# A nanobody against a Friedmanniella response regulator receiver domain

The starting design was a nanobody that sat across an exposed strand of its target, a response regulator receiver domain-containing protein from Friedmanniella, and reached the helices on either side. All structures and outcomes here came from model predictions, not experiments.

Target: MIRVLVADDHPFVRAGVAELLKSAEGVELVGQCADGAEVVQVADALEPDVIVMDVDTPVQSGFEATRQLMSRHPDLRVIILSVSVVTGGGPAMAARAGAVGYILKGQPAHLLEAVRAVAAGGTAWPPTFTPPTNEAEPGR

Starting nanobody: QVQLQESGGGLVQAGGSLRLSCAVSGITVSDAQMYWYRQAPGKQRELVAIIETNGRLAYADSAKGRFTISRDNTKNTVYLQMDNLKPEDTAVYYCNANDIADLYWGQGTQVTVSS

A model of the two together, with the target as the first chain:
Amino acid sequence: MIRVLVADDHPFVRAGVAELLKSAEGVELVGQCADGAEVVQVADALEPDVIVMDVDTPVQSGFEATRQLMSRHPDLRVIILSVSVVTGGGPAMAARAGAVGYILKGQPAHLLEAVRAVAAGGTAWPPTFTPPTNEAEPGR
Amino acid sequence: QVQLQESGGGLVQAGGSLRLSCAVSGITVSDAQMYWYRQAPGKQRELVAIIETNGRLAYADSAKGRFTISRDNTKNTVYLQMDNLKPEDTAVYYCNANDIADLYWGQGTQVTVSS
């Protein structure tokens, strides 16, 4: 059972992601929060396996929350959910923050596949992105 | 329409106790993940406690051993029992419901702990 926490401040996107995850076999939605600042506290309390993190606005707070999460929970798997891969250097910033995946909001089937892949110790990057190789990725 | 109404706040001496209530209408509390947060002036809102839909409880470090979250499904109400209160617990306390459709917030109830 993969325990998932969703952090997204857009109510329709959050509800759509929550519905997708609740319908999936082997996946449990253990919580939701709307604010990148709150996700660290909620993750400490709930101890999820995977976090789906929205960083579209403000982008910086989601990446900073990811850094904090990884410093506290090195085995945690974070997937960034975004509207674009080509602006702001998003996937590169996500990888630098310690995320293990980056998924577009318009591709919900890719999100569930990504959750399963990262929970198994893999990654979920866009095909056009090659993650940096000079820093060790967290195990798993 | 969903409404959350906190009550039970007030002024209490350090070492004392309060019980906060969050009365909920428009959704069933056992179908939602229910949260208590608090926010002191000039600080970011911080988590206090969670009760998950399956009844599993989770607490922030600042609340462990002193605070207890619970719910009463017949009254559709969530509680926060706060014992051994300290001046640093002074804040507005907010109830939050995580429903599949949306997140809902109450208006908050003030808790003031005097030394």

Numbering runs sequentially along each chain, without an antibody scheme. CDR1 met the target's strand around Gln32, the framework and CDR2 covered the helix from Glu38 to Leu46, and CDR3 reached the helix bearing Arg14 and Lys22.

## The strand edge and its neighbors

The first mutant was Tyr35Leu in CDR1, where the tyrosine hydrogen-bonded to the backbone of target Gln32 and packed against Val42. The replacement severely undermined the predicted interaction. No reliable pose emerged, perhaps because leucine has neither the reach nor the hydroxyl for that bond.

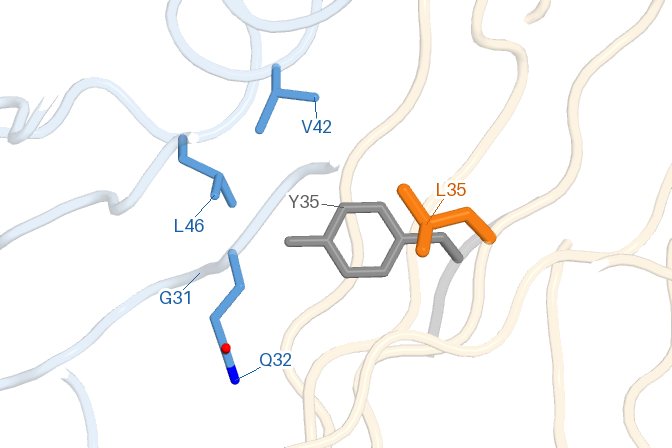
Tyr35Leu near target Gln32 and Val42, with the old side chain gray, the new one orange and target residues blue. Throughout, dashed lines are the polar contacts of just the one model drawn; the text goes by what most predictions agree on, which may be fewer bonds.

Next came Ile50Leu + Asn98Thr. Ile50 in CDR2 rested on target Leu46, while Asn98 in CDR3 lay against target Gln32 and bonded to its backbone. Binding dropped sharply, per the model. The complex had no dependable pose, and this pair alone could not show which replacement was responsible.

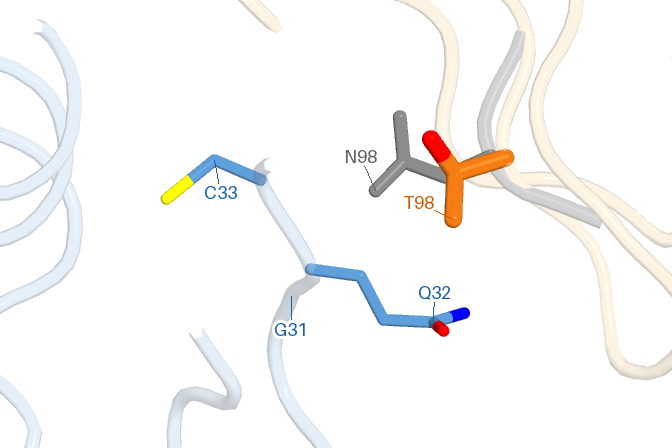
Asn98Thr, overlaid on the earlier pose, near target Gly31, Gln32 and Cys33.

Gln33Phe + Glu52Leu replaced a CDR1 glutamine bonded to the backbone of target Leu29 and a CDR2 glutamate that formed a salt bridge with target Arg3, touched Leu46 and sat near Glu28. Predicted binding pointed steeply downward. The model could not place the nanobody with confidence. Losing either polar contact, or adding a bulky ring, may have contributed.

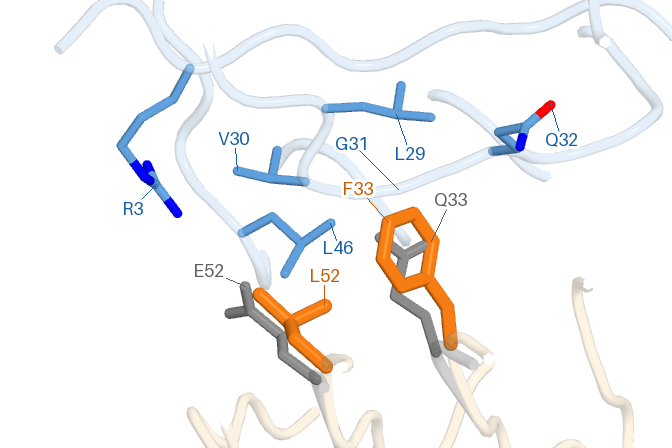
Gln33Phe + Glu52Leu near target Arg3, Leu29 and Leu46.

Asn98Thr was then tested alone, again replacing a partner of target Gln32. In simulations it bound far less favorably than the starting design, still the best so far. With no trustworthy pose, this replacement was sufficient for a large loss. Threonine is polar too, but probably too short to stand in for the amide.

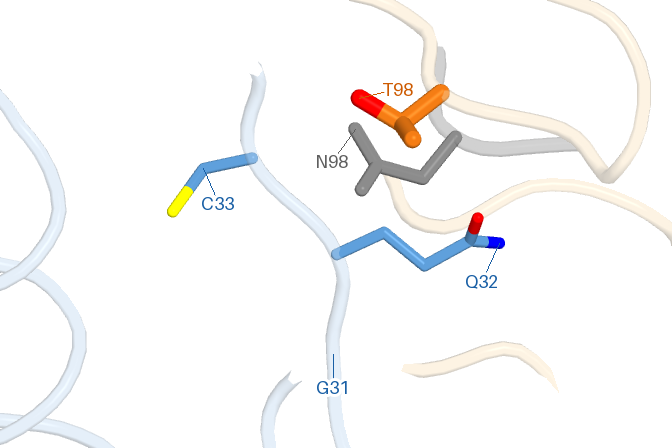
Asn98Thr beside target Gly31, Gln32 and Cys33.

## CDR3 and the Arg14 helix

Leu103Ile changed a CDR3 residue that lay against target Arg14 and Cys33. With this replacement, the modelled interaction was reinforced. Isoleucine kept both contacts and added Gln32, suggesting that its earlier branch point suited this surface. It was carried forward.

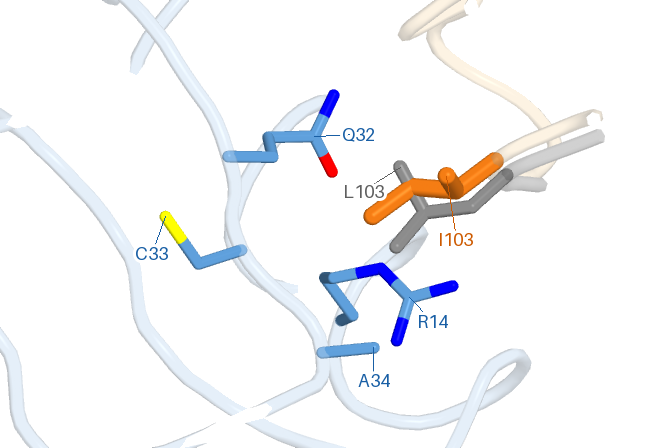
Leu103Ile among target Arg14, Gln32, Cys33 and Ala34.

Asn54Ser + Ile100Val followed. Asn54 in CDR2 only grazed target Glu28, whereas Ile100 in CDR3 touched target Ala18, Glu19 and Lys22. Predicted binding rose, and both replacements were kept. Ser54 still grazed Glu28 and Val100 retained only Lys22, but the binder's Glu52 and Arg56 gained packing against target Val30 and Arg3, respectively. Smaller side chains may have let the nanobody settle differently, though neither was tested alone.

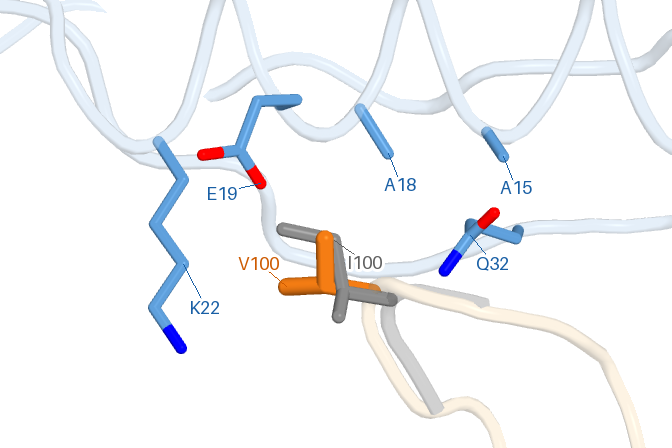
Ile100Val beside target Ala18, Glu19 and Lys22.

Gln33Lys + Ile50Val + Val100Leu altered all three CDRs. Gln33 bonded to the backbone of target Leu29 and lay over Val30 and Gly31, while Ile50 touched target Leu46 and Val100 touched target Lys22. The predicted direction for binding was strongly downward. No credible pose remained to separate the effects of a new charge and two reshaped hydrophobic residues.

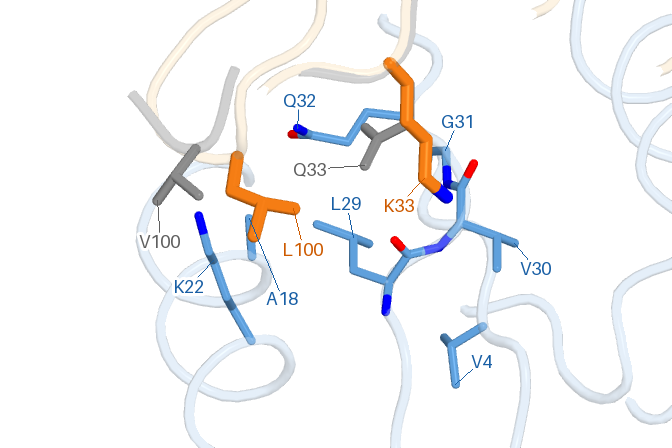
Gln33Lys + Val100Leu, overlaid on the earlier pose, near target Lys22, Leu29 and Val30.

## CDR1 and the edge of CDR2

Ala32Tyr enlarged a CDR1 residue that had no consistent target contact. The modelled mutant bound much less favorably than the best design so far. Its pose was uncertain, and the contacts offered no explanation.

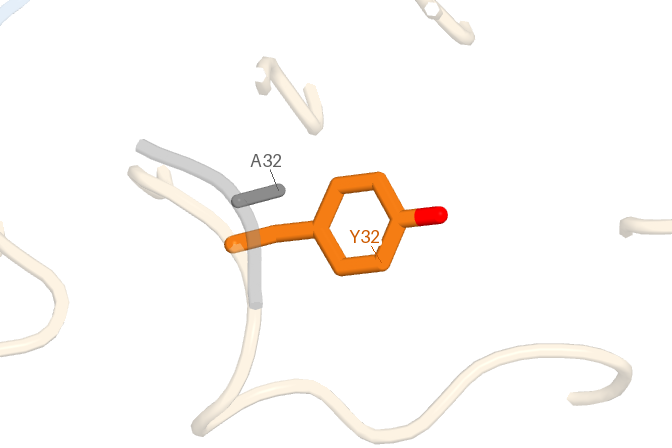
Ala32Tyr, with no target residue close enough to be drawn.

Gln33Ile + Tyr59Leu replaced the glutamine bonded to target Leu29 and a CDR2 tyrosine that brushed target Ala45. Together they undermined the predicted interaction. Ile33 still covered Val30 and Gly31 but could not make the hydrogen bond, and Leu59 had no lasting target contact.

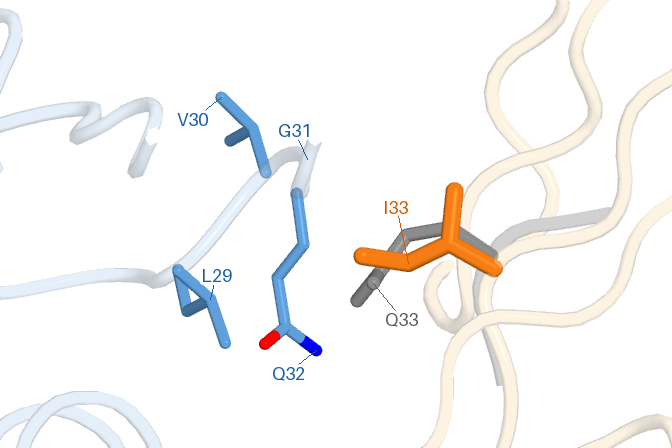
Gln33Ile against target Leu29, Val30 and Gly31.

Gln33Ile was also tried alone, at the same site over target Leu29, Val30 and Gly31. Binding fell, according to the model. The packing remained, but the Leu29 bond disappeared, as did a contact between the binder's Ile103 and target Ala34. In this background, hydrophobic packing apparently did not make up for those losses.

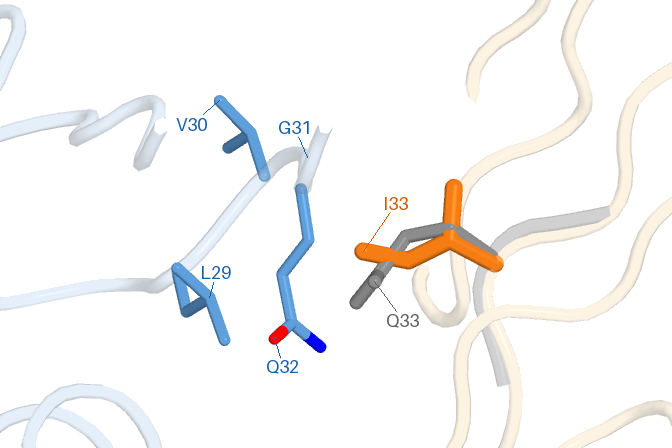
The single replacement Gln33Ile near target Leu29, Val30 and Gly31.

Tyr59Leu on its own changed the residue that skimmed target Ala45. Predicted binding moved in neither direction appreciably, and the replacement was not kept. Leucine skimmed Ala45 too, consistent with a peripheral position.

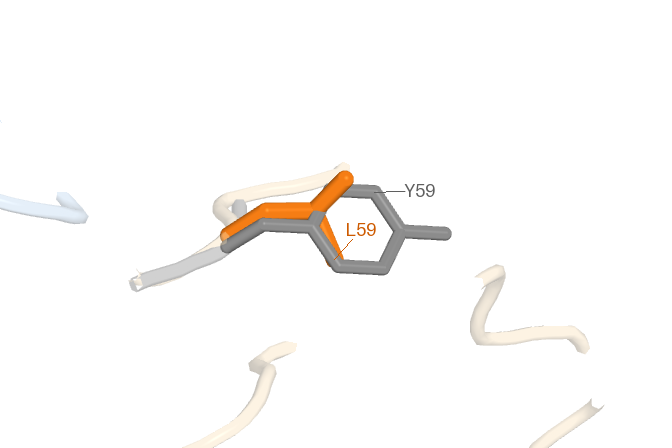
Tyr59Leu, with no target residue near enough to appear.

Ala32Tyr + Gln33Ile + Tyr59Leu combined replacements at the noncontacting alanine, the partner of target Leu29 and the tyrosine beside target Ala45. In simulations this mutant bound far more favorably than the best design so far, and all three were carried forward.

Tyr32 made no regular target contact, Ile33 covered Val30 and Gly31, and Leu59 brushed Ala45. The gains appeared in CDR3: Asp99 formed a salt bridge with target Lys22, Val100 reached target Val6, and Asn98 traded its bond to the Gln32 backbone for one to the side chain. Meanwhile, the binder's Tyr35 left target Val42, and its Arg45 lost a backbone hydrogen bond with target Gln41. Since none of the three had helped alone, they probably acted jointly, perhaps by reshaping CDR1 and shifting the neighboring CDR3.

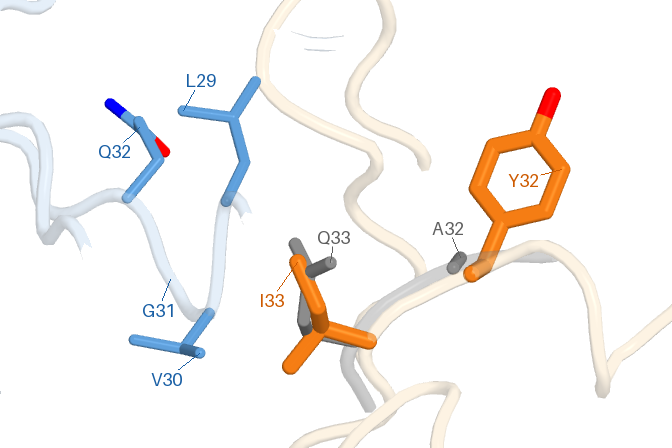
Gln33Ile + Ala32Tyr near target Leu29, Val30, Gly31 and Gln32.

## CDR2 and the surface around Leu46

Thr53Asp changed a CDR2 residue in marginal contact with target Glu28. The replacement badly undermined the computed interaction. No convincing pose was found. Repulsion is a plausible cause, since the binder's Glu52 already put a negative charge near Glu28.

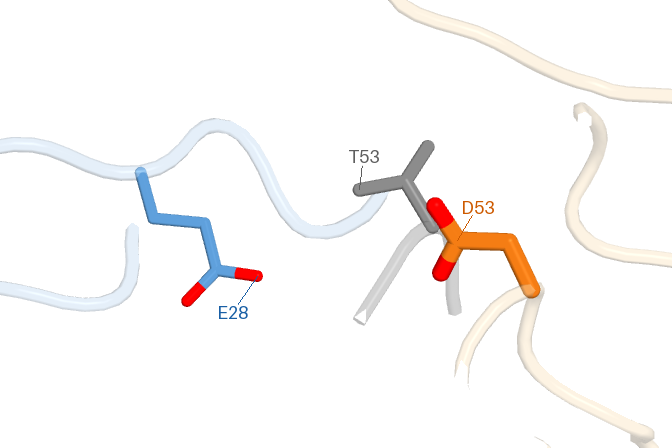
Thr53Asp beside target Glu28.

Tyr35Leu + Ile50Thr + Ser54Arg replaced the residues that, respectively, bonded to the backbone of target Gln32, packed against Leu46 and grazed Glu28. Binding dropped steeply in the model, leaving no reliable pose. Tyr35Leu had been damaging alone in the starting design and may have sufficed here, so little could be inferred about the other two.

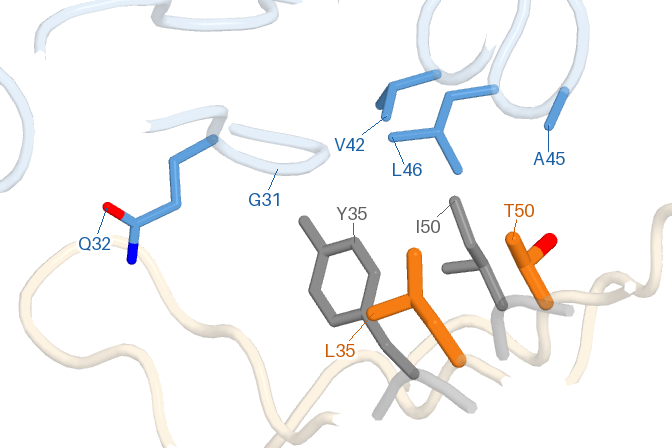
Ile50Thr + Tyr35Leu near target Gln32, Val42 and Leu46.

Arg56Tyr + Ala58Trp + Val100His introduced three aromatic rings. Arg56 lay against target Arg3 despite their like charges and bonded to the backbone of Leu46, while Ala58 touched target Ala45 and Leu46. Val100 nestled among target Val6, Ala18, Leu29 and Gln32, its backbone bonded to Arg14. Predicted binding headed sharply downward. The pose was unresolved; crowding where small residues had fitted was possible, but unproven.

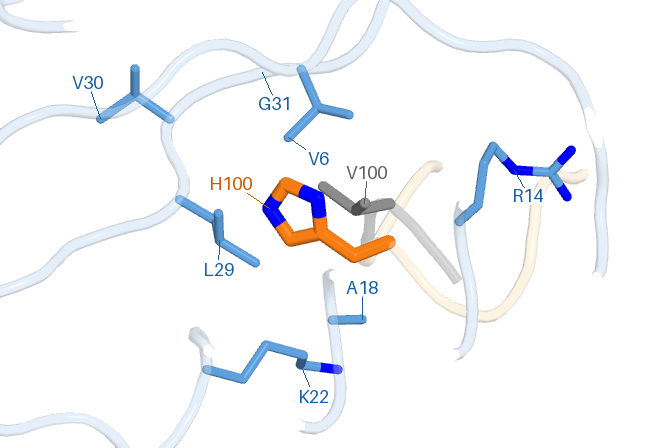
Val100His, overlaid on the earlier pose, among target Val6, Arg14, Ala18 and Leu29.

Arg56Tyr alone replaced the arginine between target Arg3 and Leu46. The simulated mutant bound far less favorably than the best design so far and had no dependable pose. Arginine's reach and its bond to the Leu46 backbone probably mattered more than any repulsion from Arg3.

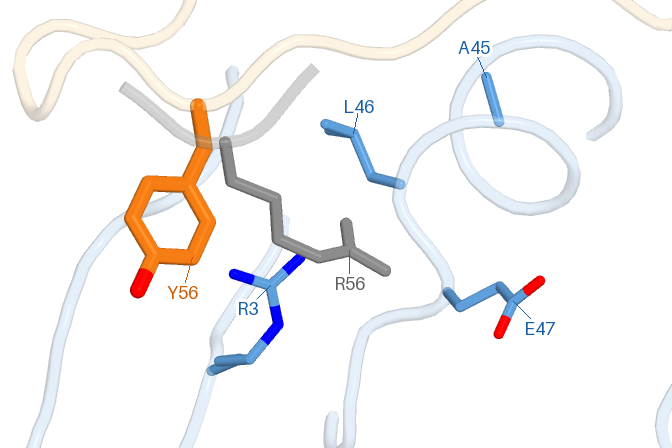
Arg56Tyr near target Arg3, Ala45, Leu46 and Glu47.

## The whole interface

The best design overall carried Ala32Tyr + Gln33Ile + Asn54Ser + Tyr59Leu + Ile100Val + Leu103Ile. Its predicted binding was far better than the start's, and its interface was modelled with confidence.

Final nanobody: QVQLQESGGGLVQAGGSLRLSCAVSGITVSDYIMYWYRQAPGKQRELVAIIETSGRLALADSAKGRFTISRDNTKNTVYLQMDNLKPEDTAVYYCNANDVADIYWGQGTQVTVSS

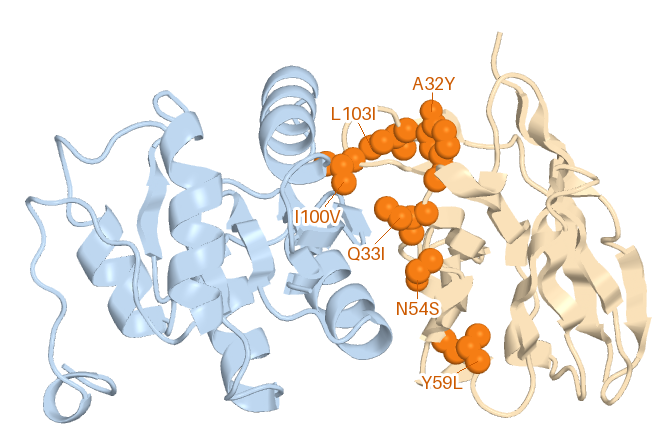
The final complex, with the target pale blue, the nanobody pale orange and side chains that differ from the start as orange spheres.

The predictions favored hydrogen-bonding side chains facing target Gln32, supplied by the binder's Tyr35 and Asn98, and a long donor, Arg56, reaching the backbone of target Leu46. Compact hydrophobic residues surrounded them: Val100 near target Val6 and Ala18, Ile103 against target Arg14, and Ile50 and Ala58 against target Leu46. The binder's Arg45, Glu52 and Asp99 paired with target Glu38, Arg3 and Lys22, respectively, although these salt bridges were never tested individually.

The predictions argued against leucine at binder position 35, threonine at 98, tyrosine at 56 and another acid near target Glu28. Ile33 over target Val30 and Gly31 was favored only alongside Tyr32 and Leu59, so those three are best treated as a set.